User: How does a binder grip a surface where aromatic rings, which favor burial, sit among charged and polar groups that need water or a partner? My target is a DUF938 domain-containing protein from an unclassified Shewanella, and the design is a 72-residue minibinder.

Target: MTLPFSQSCENNKAPILAVIAPMLGHCTAVLEVGSGTGQHAAFFSAALSHIQWQCTEQTEYIDGLTRRVEHELRIAQEDRNNLPTPWVLDVNHWPPMATVDAIYSANTLHIMDECSGQTFIQQAAAHLPAQGQLLIYGPFKRHGAHTCESNQQFDQFLQRRDPSSGVRCLDEVSQLAQSYGLMLQSIHSLPANNLLVQFIKT

Starting binder: VAFSDAVKEEIAARLGIDPSKVDRLVDQVPDLSPALRRWFRSELMGLAGYYYQQGGDAEEKARQVEEILARF

Here is the predicted structure of the unmutated complex.
Amino acid sequence: MTLPFSQSCENNKAPILAVIAPMLGHCTAVLEVGSGTGQHAAFFSAALSHIQWQCTEQTEYIDGLTRRVEHELRIAQEDRNNLPTPWVLDVNHWPPMATVDAIYSANTLHIMDECSGQTFIQQAAAHLPAQGQLLIYGPFKRHGAHTCESNQQFDQFLQRRDPSSGVRCLDEVSQLAQSYGLMLQSIHSLPANNLLVQFIKT
Amino acid sequence: VAFSDAVKEEIAARLGIDPSKVDRLVDQVPDLSPALRRWFRSELMGLAGYYYQQGGDAEEKARQVEEILARF
């Protein structure tokens, strides 16, 4: 059975790493929400060997993610211990867990329905300590408008397939995050008209 | 709408099949097993999203993939 694959993950992994590696220098535990194919987890955990990188996905995608993680550990042939077995995680049914130093999510917020996205922000804040980080990668609207035509077309595509999906407005996400003590720290422009957005828990 | 050789080759690469089989697979979508249909649909969703995010010349490729998705 073939491993799941995302060309977007292959294209964006190195540019994302360049941004998040300095942010995560003192972190030892990261939770990834919506790890998808596991390509980011495999790449980032190898580059950031000081971090325990906990992958998660919903039940219907967990088997493919788990196969990726097992494959990566097998081919590494080194005593690699920072890519544990993925967890099933539904943001609406967050499992009991210890706090982590940072929470990372890529290309997931725009596919959640809006209520689930709000719950994700709330639960992320609840599981971060003071100075903990929430890092979100993906397309965003800013000031109520799309930042480019390709993101507008992508948003329309999402909504044609699932009316509850959509490119979210960063201003609204930031206001919600702030209400849970997550302050917007930085915004980084990345290829494919995406942003890496950093929030810091106060 | 017919879809280009470039789109067929990308679909074939994602599915691990010969590009010459893509047209037949697309025609058979209504008759695929539920598991295979979910898998194929998932790969096409990812590809269409990828093309839309690239923008520009890739938009036409995205529309071609959406025409295939309409069969689901």

Advisor: It has to cover the rings without stranding the polar groups. All structures and outcomes here are computed, with each change judged from a predicted interface rather than measured. The starting binder has no reliable placement on the target.

User: What does the first step, M45R+Y50F+G55S in the binder, do?

Advisor: Predicted affinity falls. Helix 3 gains a charge and loses a hydroxyl, and a loop loses its glycine. Neither version docks convincingly, so contacts offer no explanation.

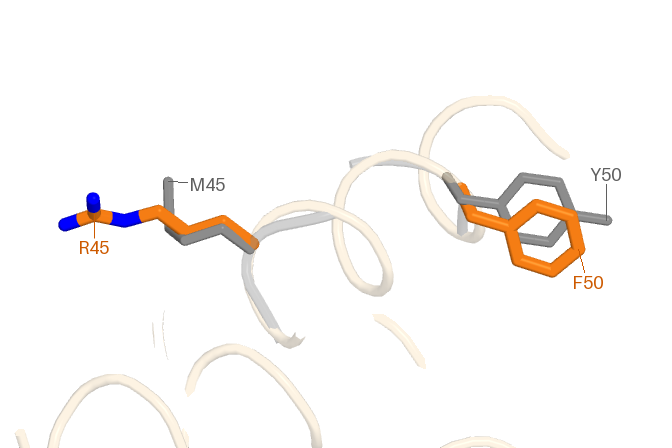
Y50F and M45R, old binder overlaid on the new pose, with old side chains gray, new ones orange and no target residue (otherwise blue) within range. In every panel, a dashed line is a polar contact in that particular model; the text follows the consensus of the predictions, so the two can differ.

User: And Y50H+Y52H+Q53L?

Advisor: It underperforms the start in silico. Helix 3 trades two tyrosines for smaller rings and an amide for a hydrocarbon, and placement remains uncertain.

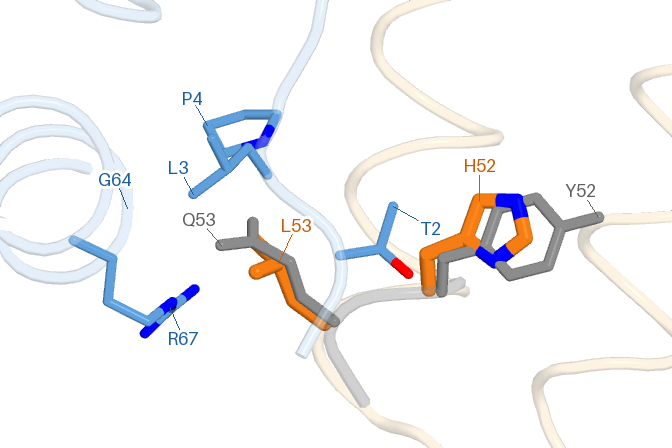
Q53L and Y52H near target T2, L3, P4, G64 and R67, old binder overlaid on the new pose.

User: What about Y52L+E66R+F72R?

Advisor: It is less likely to bind, by the model. Helix 3 and the tail each lose a ring and helix 4 reverses a charge, still without interpretable contacts. The start remains the current lead.

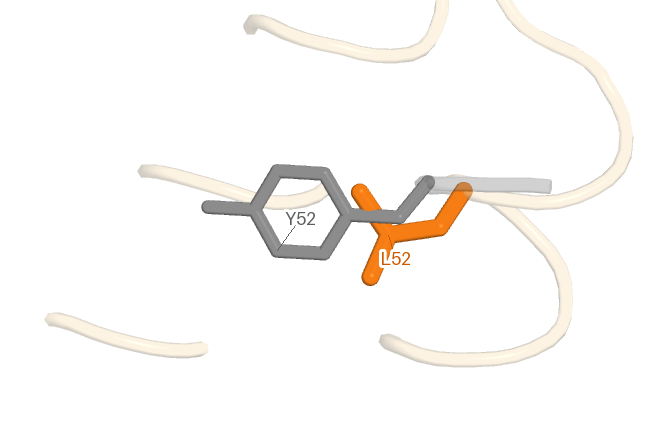
Y52L, old binder overlaid on the new pose, with no target residue nearby.

User: R14M+L15R+R38F?

Advisor: Predicted affinity rises sharply, and this becomes the current lead. A defined complex appears, with F38 in helix 3 resting against target E60 and Y61. From helix 1, M14 grazes target L3 and F5, and R15 grazes target T2. A ring plausibly suits the tyrosine patch better than arginine, but no substitution is isolated.

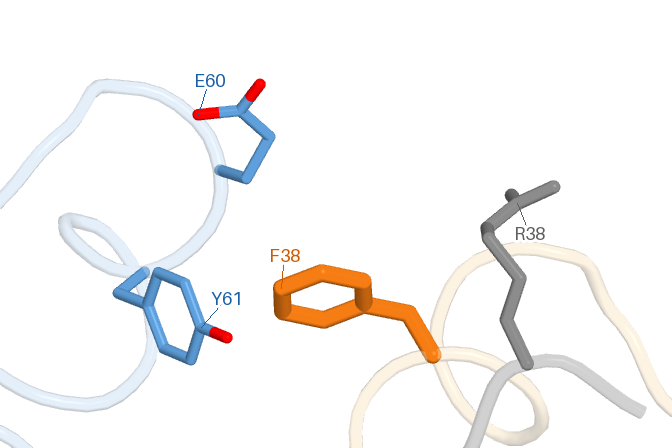
R38F beside target E60 and Y61.

User: Building on that, S42Y+E43M+E66F?

Advisor: The modelled interaction gets much weaker, and the docking becomes unreliable. In the current lead, S42 skims target Y61, E43 in helix 3 hydrogen-bonds to the backbone of target F5, and E66 forms a salt bridge with target R160. Methionine and phenylalanine cannot replace those polar links, a possible cause.

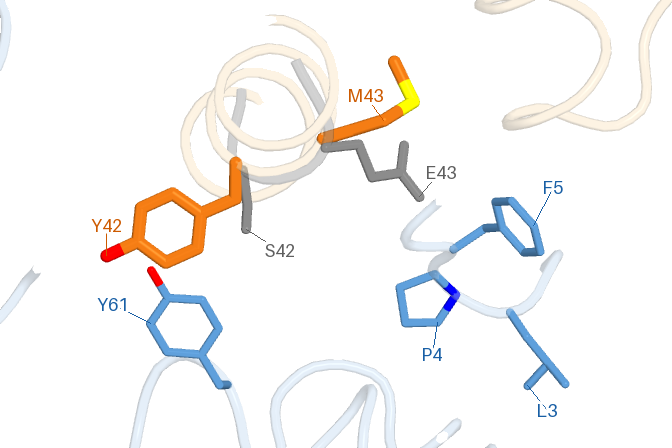
S42Y and E43M superposed on the earlier pose, near target L3, P4, F5 and Y61.

User: How does F38I+E43D+A48G fare?

Advisor: It is expected to be a far weaker binder, with no settled pose. Helix 3 loses the ring against target Y61, some reach toward target F5 and the methyl touching target F157. Glycine may also loosen the helix.

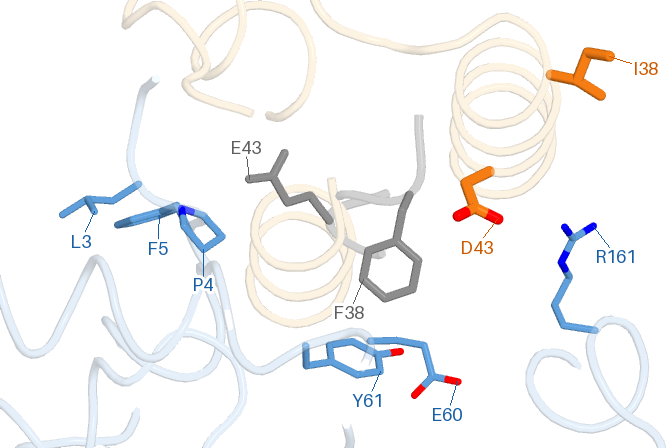
E43D and F38I superposed on the earlier pose, with target F5, E60 and Y61.

User: M45I+Y52K+E66L?

Advisor: Predicted affinity falls steeply, and placement becomes uncertain. All three original residues touch target F157, and Y52 also lies against target Q153 and F154 while hydrogen-bonding to target R160. Lysine may fit poorly beside that arginine, especially without the binder's E66.

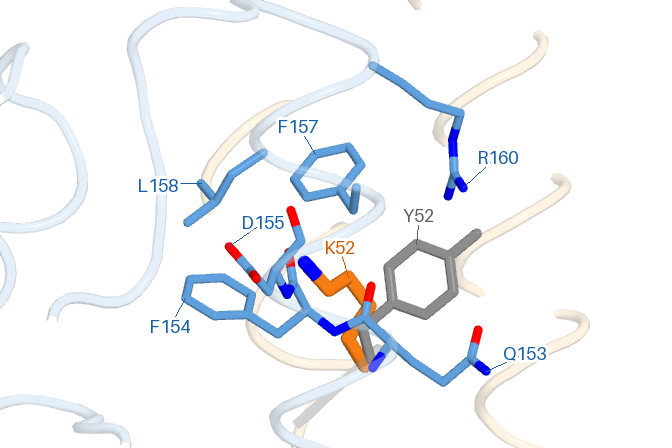
Y52K superposed on the earlier pose, near target Q153, F154, F157 and R160.

User: And R15Q+R41V+E66R?

Advisor: It underperforms badly in silico and loses its defined pose. Removing R41 from helix 3 should ease repulsion from target R161, but R66 would face target R160 with a like charge, perhaps outweighing any relief.

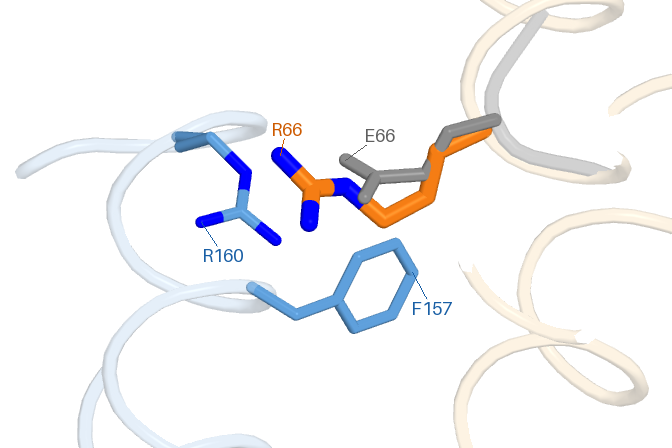
E66R superposed on the earlier pose, beside target F157 and R160.

User: What happens with F38H+W39F+Y52T?

Advisor: The model makes it much less likely to bind, and it sits differently. W39 in helix 3 covers target P4, Y61 and G64, whereas F39 only brushes target S8. H38 and T52 find no lasting partners, suggesting too much aromatic surface is lost.

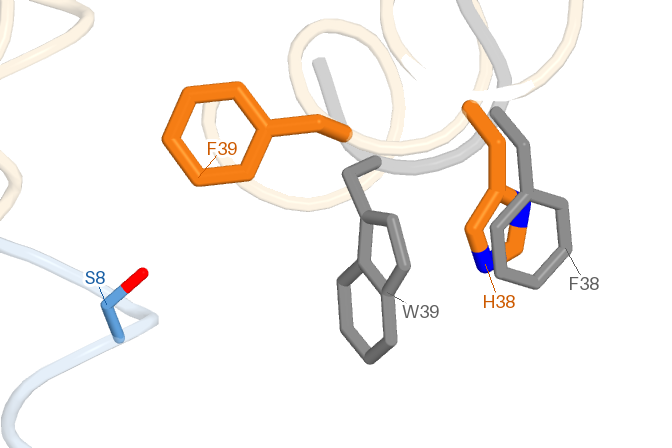
W39F and F38H with target S8, old binder overlaid on the new pose.

User: R15H+F38I+Q53V?

Advisor: The modelled interaction weakens greatly. H15 and I38 keep their predecessors' neighbors. V53 still touches target F154 but loses glutamine's hydrogen bonds to target N151, N194 and the A192 backbone, which may account for part of the drop.

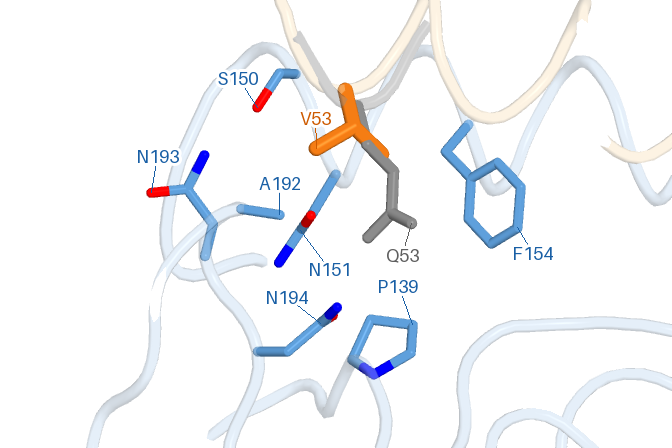
Q53V among target S150, N151, F154, A192 and N194.

User: And Q53V+G55S+E59W?

Advisor: Predicted affinity falls a long way. W59 in helix 4 spreads over target E149, S150 and Q153, and the binder's Q54 gains a backbone hydrogen bond to target S150. That apparently cannot offset position 53 losing its hydrogen bonds, position 55 its light contact, and binder L69 its hold on target F157.

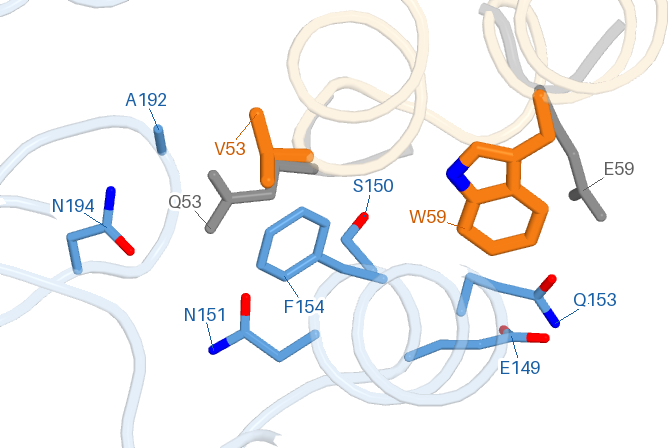
Q53V and E59W with target E149, S150, Q153, F154 and A192.

User: How about R41K+M45H+Y52F?

Advisor: It is expected to be a much weaker binder and cannot be placed reliably. K41 keeps the charge, H45 replaces a flexible nonpolar chain against target F157 and R161, and F52 lacks the hydroxyl for target R160. Either loss could matter.

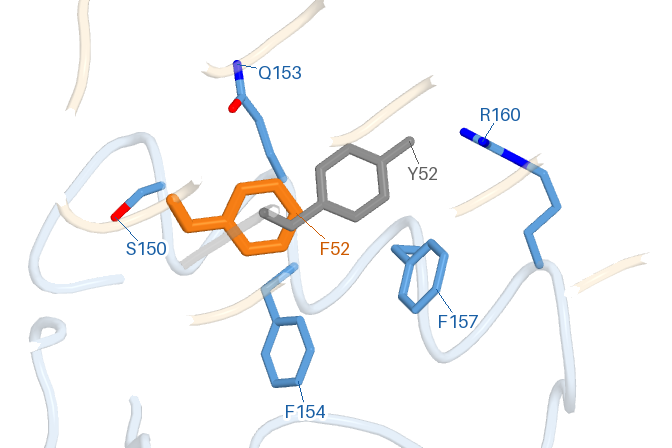
Y52F near target Q153, F154, F157 and R160.

User: Y50H+Q53I+G55S?

Advisor: It heavily underperforms in silico, with no dependable pose. Y50 normally lies along target Q7, S8 and N11, hydrogen-bonding to the last. Histidine may not reach as far, and isoleucine cannot reproduce glutamine's side-chain hydrogen bonds.

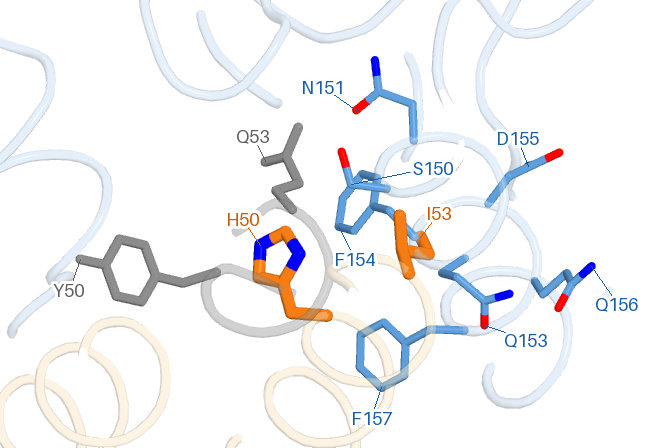
Q53I and Y50H superposed on the earlier pose, with target S150, N151, F154 and F157.

User: What does W39E do?

Advisor: The modelled interaction gets stronger, making this the current lead. Tryptophan's contact with target P4, Y61 and G64 gives way to a salt bridge with target R67. This lone substitution earns the credit, probably through charge pairing, even though binder Q53 loses its hydrogen bond to target N151.

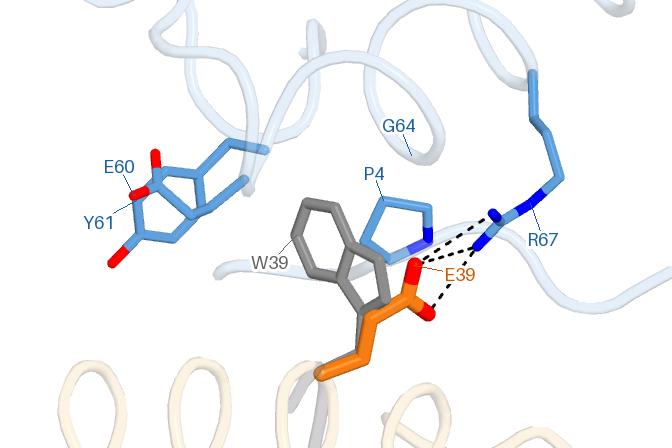
W39E with target P4, Y61, G64 and R67.

User: From there, M14L+E43N+E66V?

Advisor: By the model, it is far less likely to bind, and its placement is unresolved. Positions 14 and 43 both change beside target F5, and valine cannot pair with target R160. Losing the two carboxylates is a plausible cause.

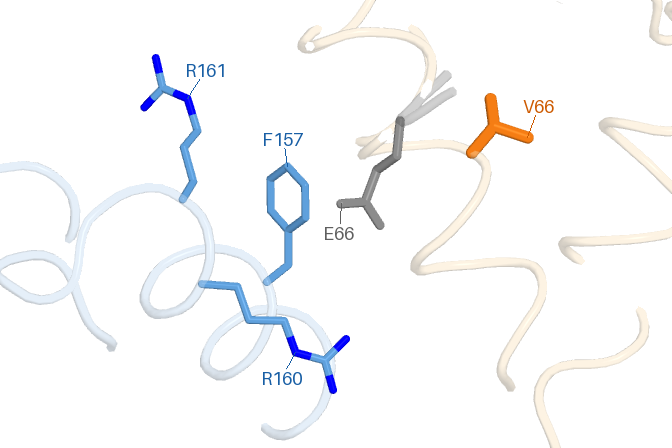
E66V near target F157, R160 and R161.

User: E10M+Y52W+E66D?

Advisor: Predicted affinity drops sharply. M10 in helix 1 still touches target Q7, D66 keeps the salt bridge, and W52 keeps its packing but loses the hydrogen bond to target R160. Such modest contact changes do not fully explain the fall.

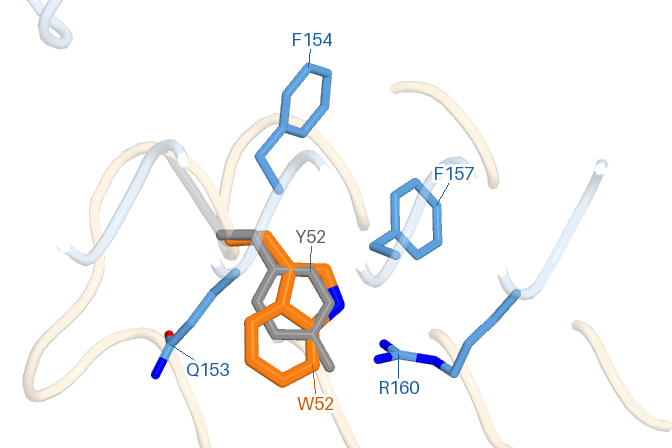
Y52W against target Q153, F154, F157 and R160.

User: And E10P+E66A+L69F?

Advisor: The modelled interaction becomes far weaker, with no clear docking. Proline may disrupt helix 1, alanine removes the salt bridge to target R160, and F69 in helix 4 may crowd target F157.

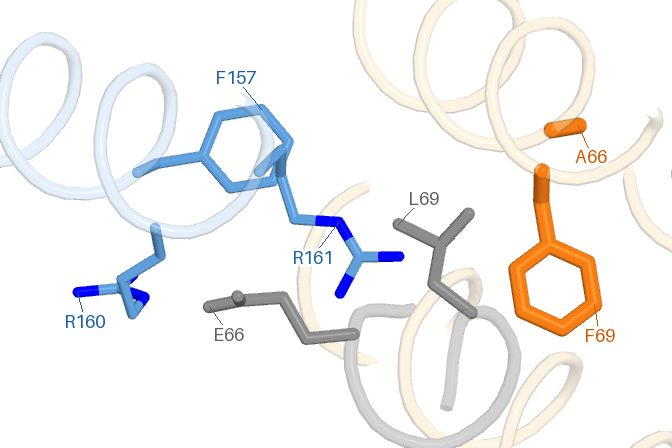
L69F and E66A superposed on the earlier pose, near target F157, R160 and R161.

User: What about E10Q+S42F+E59Y?

Advisor: It outperforms the current lead in silico and replaces it. Q10 turns a simple contact with target Q7 into a hydrogen bond. F42 reaches target G36, T37 and Y61, where serine hardly makes contact. Y59 lies against target S150 and Q153, removing a negative charge near target E149. Any of these may help, despite binder Q53 losing its backbone hydrogen bond to target S150.

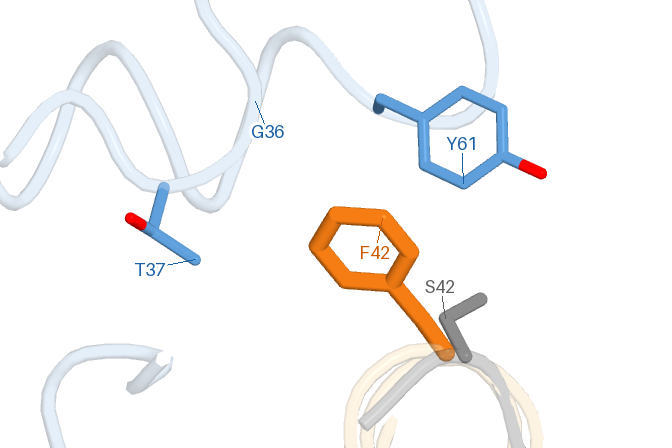
S42F against target G36, T37 and Y61.

User: Which design is best overall?

Advisor: The one carrying E10Q+R14M+L15R+R38F+W39E+S42F+E59Y. It has a confidently modelled interface and is expected to be a far stronger binder than the start.

Final binder: VAFSDAVKEQIAAMRGIDPSKVDRLVDQVPDLSPALRFEFRFELMGLAGYYYQQGGDAYEKARQVEEILARF

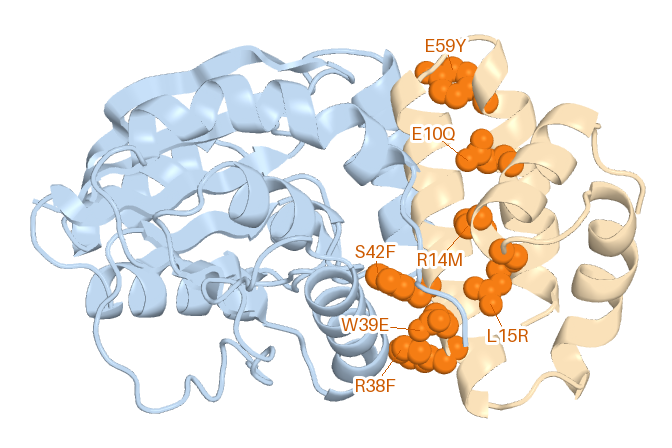
The final complex, target pale blue and binder pale orange, with side chains that differ from the start as orange spheres.

User: So what does this target want?

Advisor: The predictions favor an interface carried by helix 3, with F38 and F42 around target Y61, and M45, A48 and Y52 against target F157. They also favor matched polar partners: E39 for target R67, E43 for the target F5 backbone, Y50 for target N11, Q53 for target N194, and Y52 and E66 for target R160. On the flanking helices, Q10, M14 and R15 meet the target's N-terminal stretch, while Y59 covers target S150 and Q153.

They disfavor combinations that strip hydrogen-bonding groups from binder positions 43, 52 and 53, or put positive charge opposite target R160. Even conservative replacements there appear in losing variants. Only W39E is tested alone, so the other preferences remain inferences from grouped substitutions.